Designing a minibinder for a Chloroflexota response regulator

The target is a response regulator transcription factor from a Chloroflexota bacterium: MSIVALVPDLIAGSWIEDAAARAGVTVRRVAAPDELPPAGGVELLVVDWGERQPGWGTTLSDWRDEAGPAGPAILLFGPHRDLDGHAAARRAGLGPMIARSRLRDELAARLAAGSAGGARR

The starting design is a minibinder of 94 residues: SDNEIVPIKVRVAEPGKPPKDKDYVLTLGEINRIRKKLVEELKKAPKKEVKLKGDYVEIDYKDKNGKVVKRELIFSKDKKFLKDFYEKLKKELQ

In silico complex, binder last:
């Protein structure tokens, strides 16, 4: 499983990297969208959406679309009460922003998922 | 034990930006591994300082002139955890 983490914060990024490593998965960490590898080789992008900058929505959407219908899944996380973040996620078409408190369970579920073909067509 | 849950709050302050707070619920094992990553980043700074305060550990990244360019505060209600975290961080930076 190929995972990229767009997470500028060191503690959050280190946590994601560590959690994936304990599941036998190596995570590539980047601090900005221009550091992303080509989308075609990525199965999951985890994004600290709470740290988003202007243009992240368009850039990530374009990046995902480069890989076509089998492109990467995107998991956005951020502050639960960030109403602007929830709205920005909807506008960008990147899926919902989940609460930071939900990240551990959601990441564990995706690392354990045996139905990769069904979720990423 | 490495599976013990430790809630922490991390405040990051940089000049010219509002401070940012993030809450984490981590195991002790995760914290220990993250601390090693923090040490790697602190060693890159020209100067650094680590202080133990009442409810938090203060981590200062400084430029060559001693000016703080980034401050991280790690808050916990568990005083034993804070003291242990501080002592390990300070020893690993030597």
């Amino acid at each position: 499983m190929s995972i990229v983490a767009l997470v500028p914060d060191l503690i959050a990024g280190s946590w994601i990297e560590d959690a994936a490593a304990r599941a036998g998965v190596t995570v590539r960490r980047v601090a900005a969208p221009d550091e992303l590898p080509p989308a075609g080789g990525v199965e999951l992008l985890v994004v600290d959406w709470g740290e988003r900058q202007p243009g992240w929505g368009t850039t990530l959407s374009d990046w995902r679309d480069e890989a076509g219908p089998a492109g990467p899944a995107i998991l956005l996380f951020g502050p639960h009460r960030d109403l602007d973040g929830h709205a920005a996620a909807r506008r960008a078409g990147l899926g919902p922003m989940i609460a930071r408190s939900r990240l551990r369970d959601e990441l564990a579920a995706r690392l354990a998922a045996g139905s990769a073909g069904g979720a990423r067509r | 034990s490495d599976n013990e849950i430790v809630p922490i709050k991390v405040r990051v302050a940089e000049p010219g930006k509002p401070p940012k707070d993030k809450d984490y619920v981590l195991t002790l094992g995760e914290i220990n591994r993250i601390r090693k990553k923090l040490v790697e980043e602190l060693k890159k700074a020209p100067k650094k300082e680590v202080k133990l305060k009442g409810d938090y550990v203060e981590i200062d990244y400084k430029d060559k002139n001693g000016k703080v360019v980034k401050r991280e505060l790690i808050f916990s209600k568990d005083k034993k955890f804070l003291k242990d975290f501080y002592e390990k961080l300070k020893k690993e930076l030597q």

The target site has a largely nonpolar stretch, made of Leu10, Ile11, Ala12 and Trp15, bordered by acidic and basic side chains. The starting binder meets it mainly with its second strand and first helix. All structures here are computed, and every effect on binding is a judgment about a predicted interface, not a measurement. Each trial mutates the best design so far, called the parent.

Does the variant with Glu30 to Asn and Arg33 to Gly hold the target more tightly? Seemingly not; its predicted grip loosens greatly. In the parent's helix, Glu30 hydrogen bonds to target Trp15 and forms salt bridges with target Arg22 and Arg104, while Arg33 pairs with target Asp18. The variant has no reliable placement. Losing both charges is a plausible cause, though the two mutations cannot be separated.

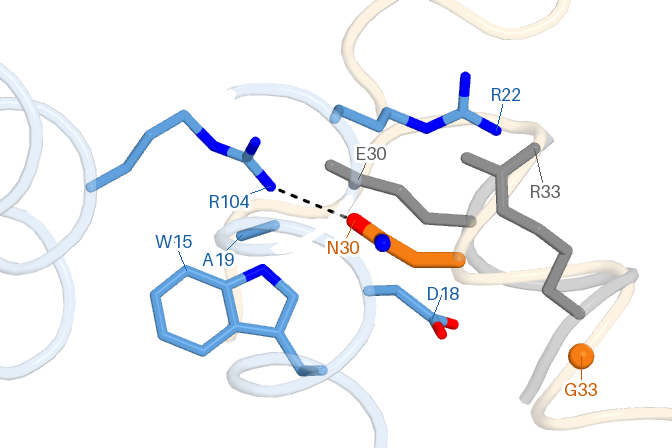
Glu30 to Asn and Arg33 to Gly, with old side chains gray, new ones orange, and target residues, including Trp15, Asp18, Arg22 and Arg104, blue. Throughout, dashed lines are the polar contacts of just the one model drawn; the description keeps to bonds found in a majority of the models.

Which direction does predicted binding move with Lys37 to Tyr? Upward. This helix position gives up a salt bridge to target Glu17, but the ring lies against target Ser14, Glu17 and Asp18. Broad coverage of the target helix may be worth more than an exposed ion pair, which competes with water. Tyr37 is carried forward.

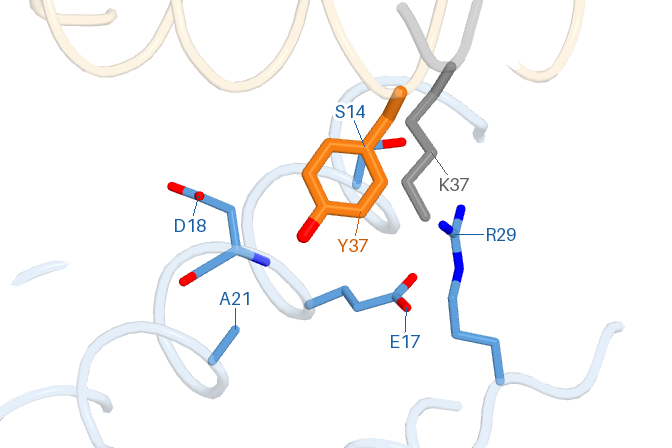
Lys37 to Tyr, beside target Ser14, Glu17 and Asp18.

Are Lys22 to Arg and Tyr24 to Trp together likely to strengthen binding? Yes, the prediction improves. On the second strand, the binder's Arg22 keeps lysine's salt bridges to target Asp48 and Glu51 and adds one to Asp9, as suits a broad, charged guanidinium group. Trp24 gives up tyrosine's hydrogen bond to target Asp9 and contact with Ile11, but stays on Ala12 and reaches Arg100. Either mutation could drive the gain, and both join the parent.

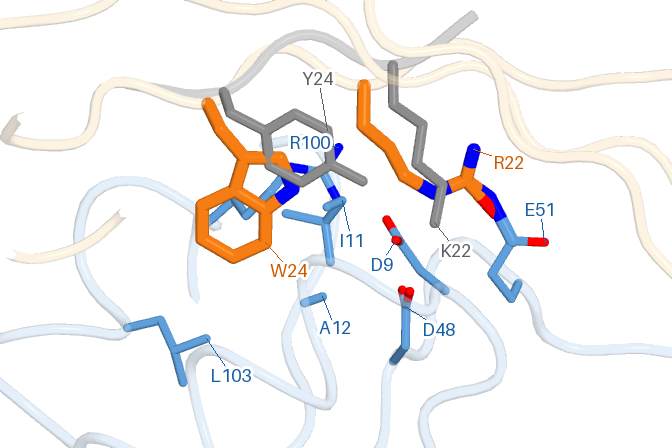
Lys22 to Arg and Tyr24 to Trp, among target Asp9, Ala12, Asp48, Glu51 and Arg100.

Would the Ile34 to Leu variant bind better or worse than the parent? Far worse, by prediction. From the binder's helix, Ile34 nestles against target Ser14, Trp15 and Asp18, whereas leucine yields no convincing complex. The two differ only in where they branch, so this spot appears sensitive to shape.

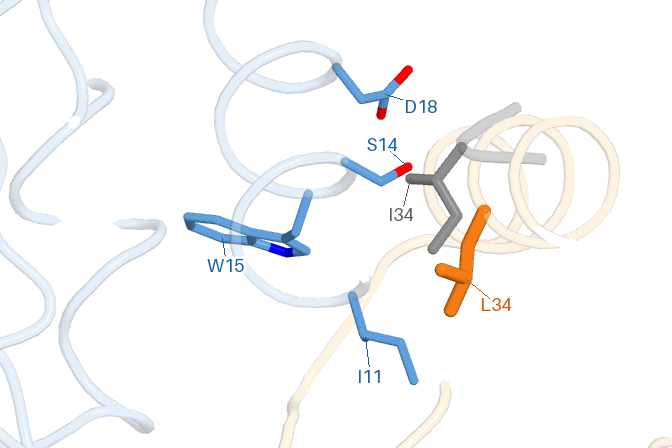
Ile34 to Leu, near target Ile11, Ser14, Trp15 and Asp18.

Could Tyr37 to Phe cost the binder some grip? Yes, the modelled grip loosens. The ring still meets target Ser14 and Glu17 but no longer Asp18, and the backbone hydrogen bond between binder Leu38 and target Ser14 disappears. Tyrosine's hydroxyl probably helps seat the helix on this polar surface.

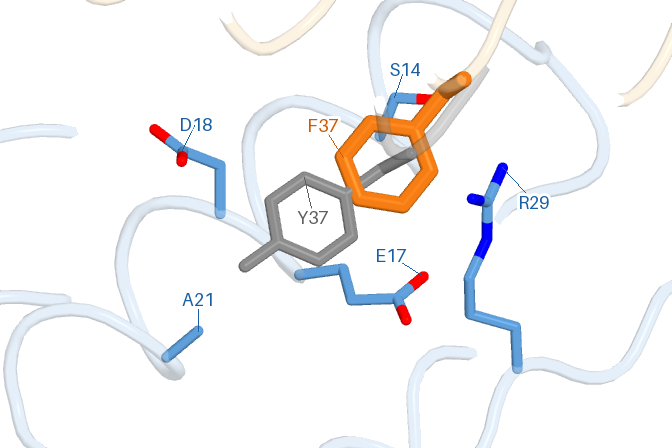
Tyr37 to Phe, with target Ser14, Glu17 and Asp18.

Does the variant with Leu42 to Val and Glu72 to Lys hold on more tightly? Seemingly not; its computed grip is far weaker. Helix residue Leu42 only grazes target Leu10, while Glu72, on the fifth strand, hydrogen bonds to the backbone of target Leu10 and Ile11. Lysine's side chain cannot accept such bonds, which may explain why no dependable complex emerges, but valine could contribute too.

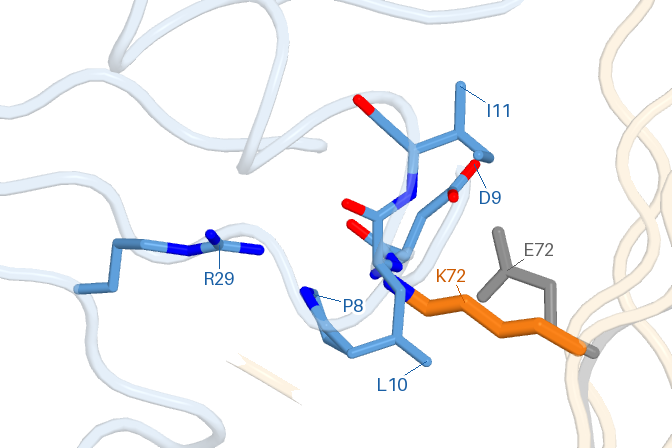
Glu72 to Lys, overlaid on the parent's pose near target Asp9, Leu10 and Ile11.

Which way does binding move with Arg33 to Tyr? Sharply downward, the prediction says. Arg33 lies against target Asp18 and Arg22, forming a salt bridge with the former. Tyrosine would ease any repulsion from target Arg22, yet the binder's position becomes uncertain, suggesting that the bridge matters more.

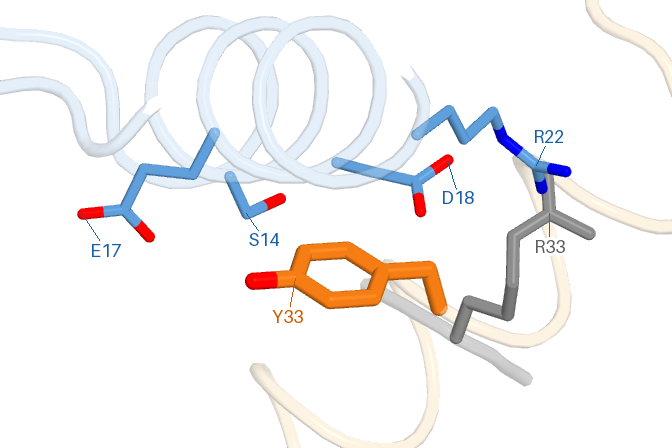
Arg33 to Tyr, near target Asp18 and Arg22.

Are Leu26 to Lys and Glu72 to Arg likely to strengthen binding? No, they are expected to weaken it greatly. Leu26, on the second strand, just brushes target Trp15 and Arg104, so lysine there would bring like charges together. Arginine at binder position 72 removes the acceptor for the target's backbone. Either could be why the variant finds no trustworthy fit.

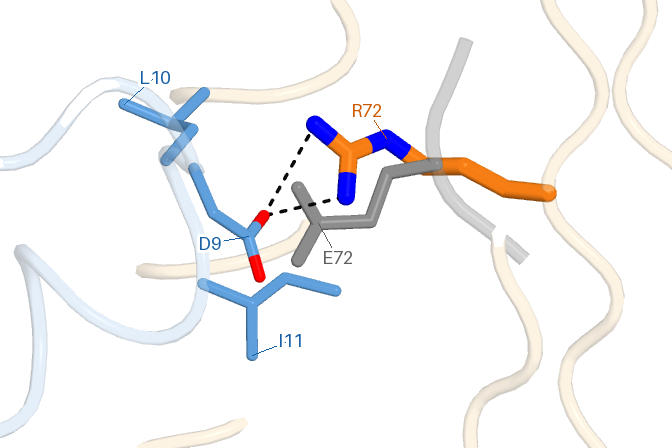
Glu72 to Arg, beside target Asp9, Leu10 and Ile11.

Would the Tyr37 to His variant bind better or worse than the parent? Much worse, as modelled. The smaller ring touches only target Ser14, losing Glu17 and Asp18. Of the residues tried here, only tyrosine contacts target Asp18, which suggests that its reach is the advantage.

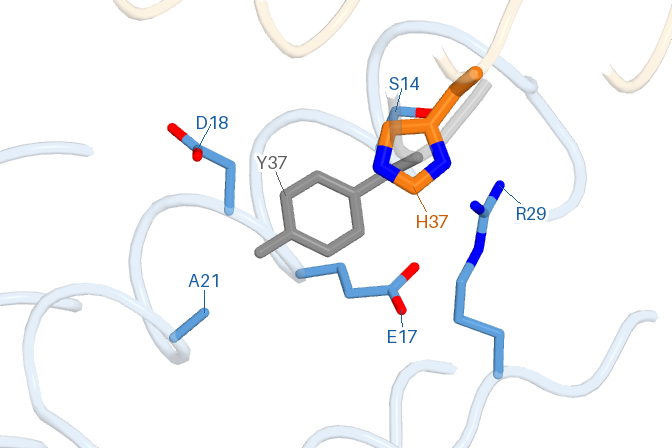
Tyr37 to His, alongside target Ser14, Glu17 and Asp18.

Could Leu42 to Glu with Glu72 to Asp cost some grip? Yes, the predicted loss is large. Glu42 makes no lasting target contact. Asp72 touches target Ile11 and stays near the like-charged Asp9, but loses the backbone hydrogen bonds, perhaps because it is too short. Binder Arg22 also loses its bridge to target Asp48. Neither mutation can be blamed alone.

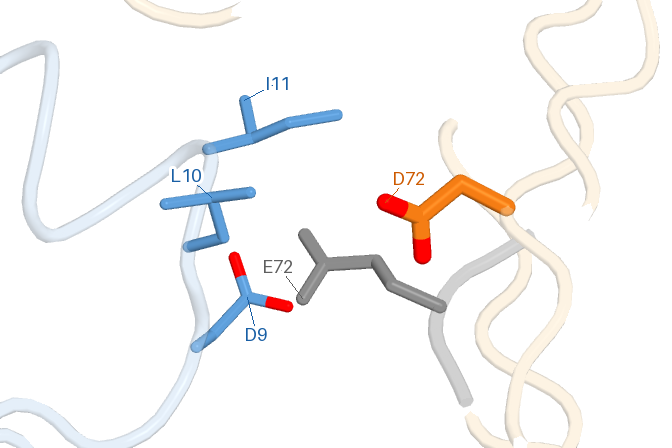
Glu72 to Asp, with target Asp9, Leu10 and Ile11.

Does the Arg33 to Asn variant hold the target more firmly? Seemingly not; predicted binding falls steeply. The binder cannot be placed with confidence. Asparagine is polar but short and neutral, so it presumably cannot replace either the salt bridge to target Asp18 or arginine's long contact surface.

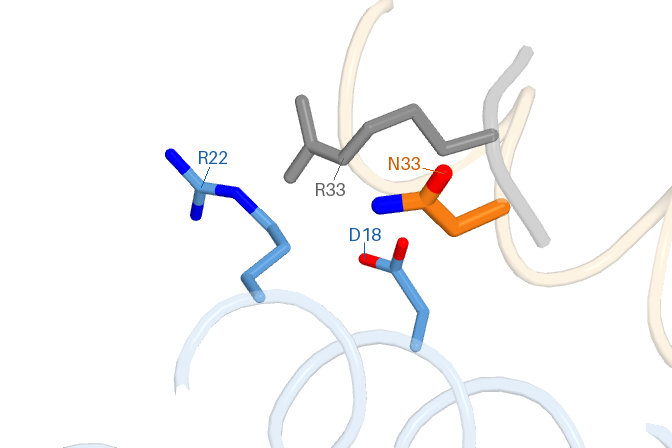
Arg33 to Asn, overlaid on the parent's pose by target Asp18 and Arg22.

Where does predicted binding go with Glu41 to Ala? Nowhere; it stays about flat. In the parent, this helix residue forms a salt bridge with target Arg29, while alanine rests on target Leu10 instead. The bridge may be worth little, or the new contacts may offset its loss. The parent keeps Glu41.

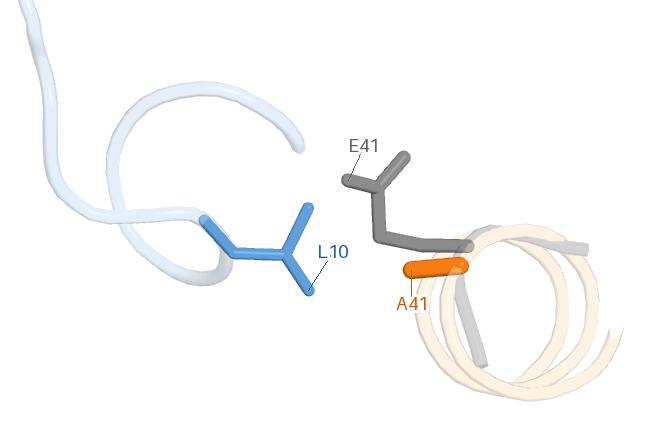
Glu41 to Ala near target Leu10, with the parent overlaid on the new pose.

Are Glu30 to Lys and Leu38 to Ile likely to strengthen binding? No, computed binding is far weaker. Lysine puts a positive charge where Glu30 pairs with target Arg104. Isoleucine changes the branching where Leu38, on the same binder helix, leans on target Leu10. Repulsion is a tempting explanation, but with two mutations and no credible complex it remains a guess.

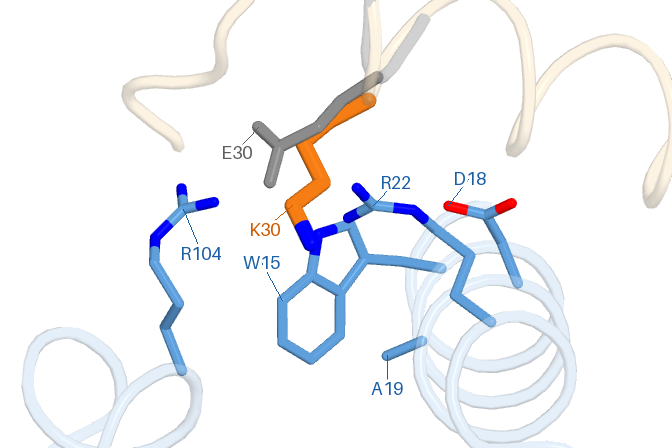
Glu30 to Lys, overlaid on the parent's pose near target Trp15, Arg22 and Arg104.

Would the Glu72 to Gln variant bind better or worse than the parent? Worse, in the prediction. Glutamine keeps the length and removes the like charge beside target Asp9, yet it only skims target Asp9, Leu10 and Ile11, and the backbone hydrogen bonds vanish. This single mutation suggests that the carboxylate itself matters, being the stronger acceptor.

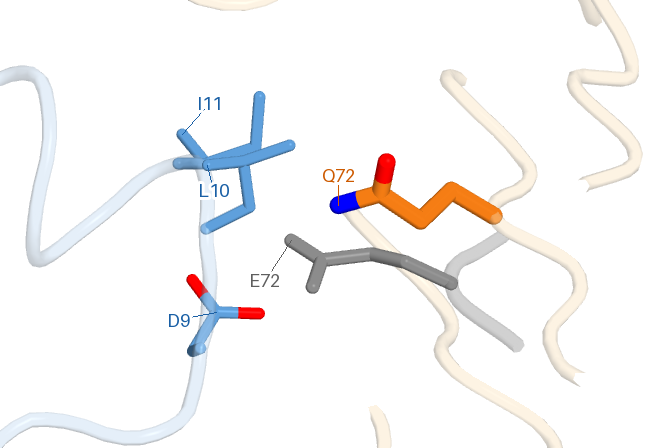
Glu72 to Gln, next to target Asp9, Leu10 and Ile11.

Could Ile34 to Val cost the binder some grip? Yes, the expected grip loosens. Valine, one carbon smaller, keeps target Ser14 and Trp15 but loses Asp18. The setback is milder than with leucine, perhaps because valine shares isoleucine's branching close to the backbone.

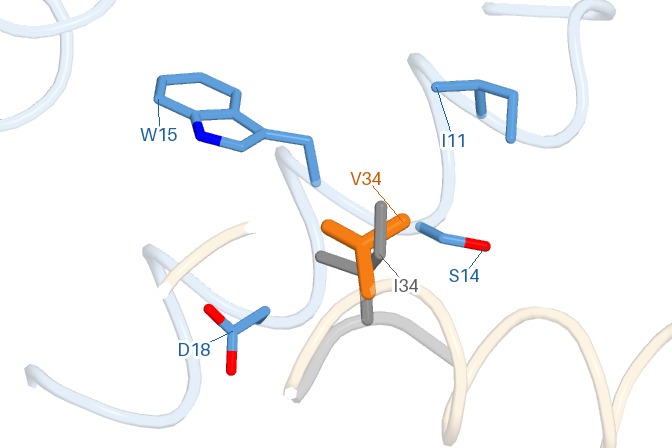
Ile34 to Val, with target Ile11, Ser14, Trp15 and Asp18.

Does the Arg33 to Lys variant hold on more tightly? Seemingly not; its modelled grip is far looser. The charge is preserved, yet no settled complex appears. Together with the other replacements here, this points to a need for arginine's reach and flat guanidinium group against target Asp18 and Arg22.

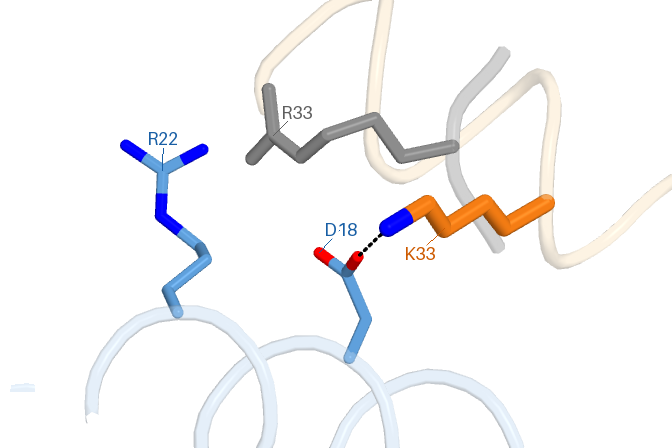
Arg33 to Lys, beside target Asp18 and Arg22.

Which direction does computed binding move with Asp23 to Tyr? Neither; it stays roughly level. On the second strand, both side chains make only glancing contact with target Arg100, so the ring probably has little to work with. The parent keeps Asp23.

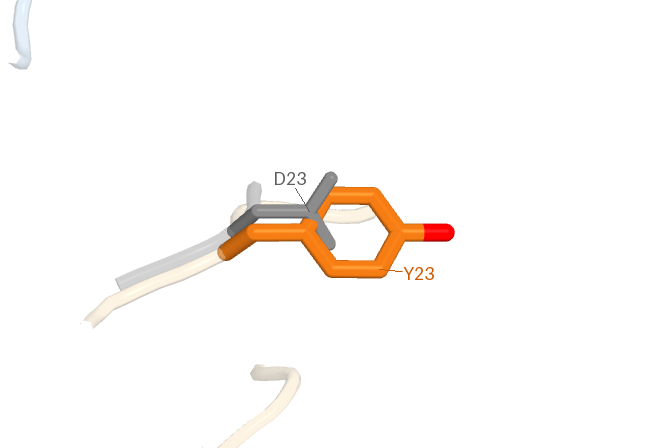
Asp23 to Tyr, with no target residue close enough to draw.

Is Leu42 to Phe likely to strengthen binding? No, it is predicted to weaken it greatly. The ring presses on target Leu10 more fully than leucine does, and neighboring helix residues gain contacts, while binder Glu72 loses its hydrogen bond to target Ile11. These changes do not explain so large a drop.

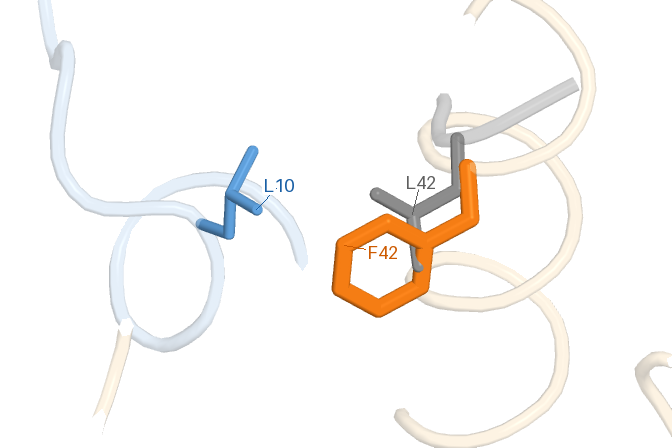
Leu42 to Phe, next to target Leu10.

Would the Lys20 to Ser variant bind better or worse than the parent? Better, according to the prediction. On the second strand, lysine's hydrogen bond to the backbone of target Gly50 gives way to one from serine to target Glu51. Binder Trp24 also gains contact with target Trp15, though binder Glu72 loses its bond to target Ile11. A short side chain may give up less freedom in forming its bond. Ser20 is kept.

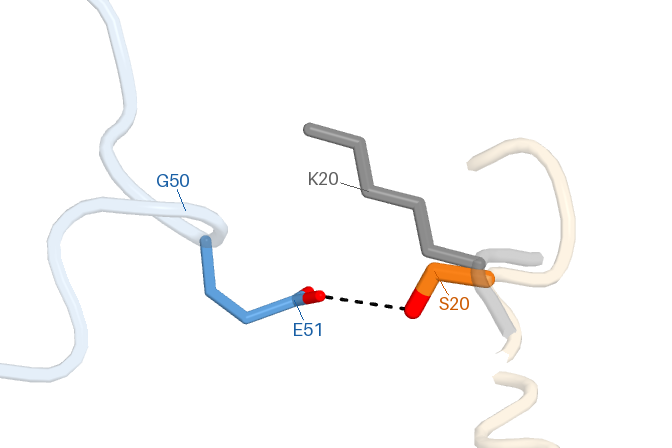
Lys20 to Ser, near target Gly50 and Glu51.

The best design combines Lys20 to Ser, Lys22 to Arg, Tyr24 to Trp and Lys37 to Tyr. Its interface is confidently modelled, and it is predicted to bind far better than the start: SDNEIVPIKVRVAEPGKPPSDRDWVLTLGEINRIRKYLVEELKKAPKKEVKLKGDYVEIDYKDKNGKVVKRELIFSKDKKFLKDFYEKLKKELQ

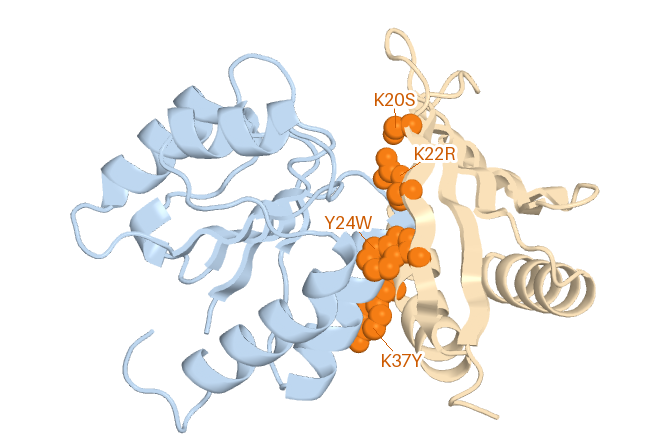
The whole final complex, with the target pale blue, the binder pale orange and the mutated side chains as orange spheres.

So what does this target want from a binder? On the binder's second strand, the predictions favor a small hydrogen-bonding Ser20 and, tested as a pair, Arg22 among the target's Asp9, Asp48 and Glu51 with a broad Trp24 over its Ala12, Trp15 and Arg100. On the binder's helix, they favor Arg33 against target Asp18, the particular shape of Ile34 beside target Trp15, and the full length of Tyr37 along the target helix. On the fifth strand, they favor Glu72 as an acceptor for the backbone of target Leu10. Binder Glu30 and Leu38 look worth keeping, though they are changed only in double mutations, while positions 23 and 41 tolerate the replacements tried.

The predictions disfavor phenylalanine at binder position 42 and every combination tried that reverses the charge at 30 or 72. They also warn against seemingly conservative swaps at 33, 34, 37 and 72, where similar charge or size is not enough.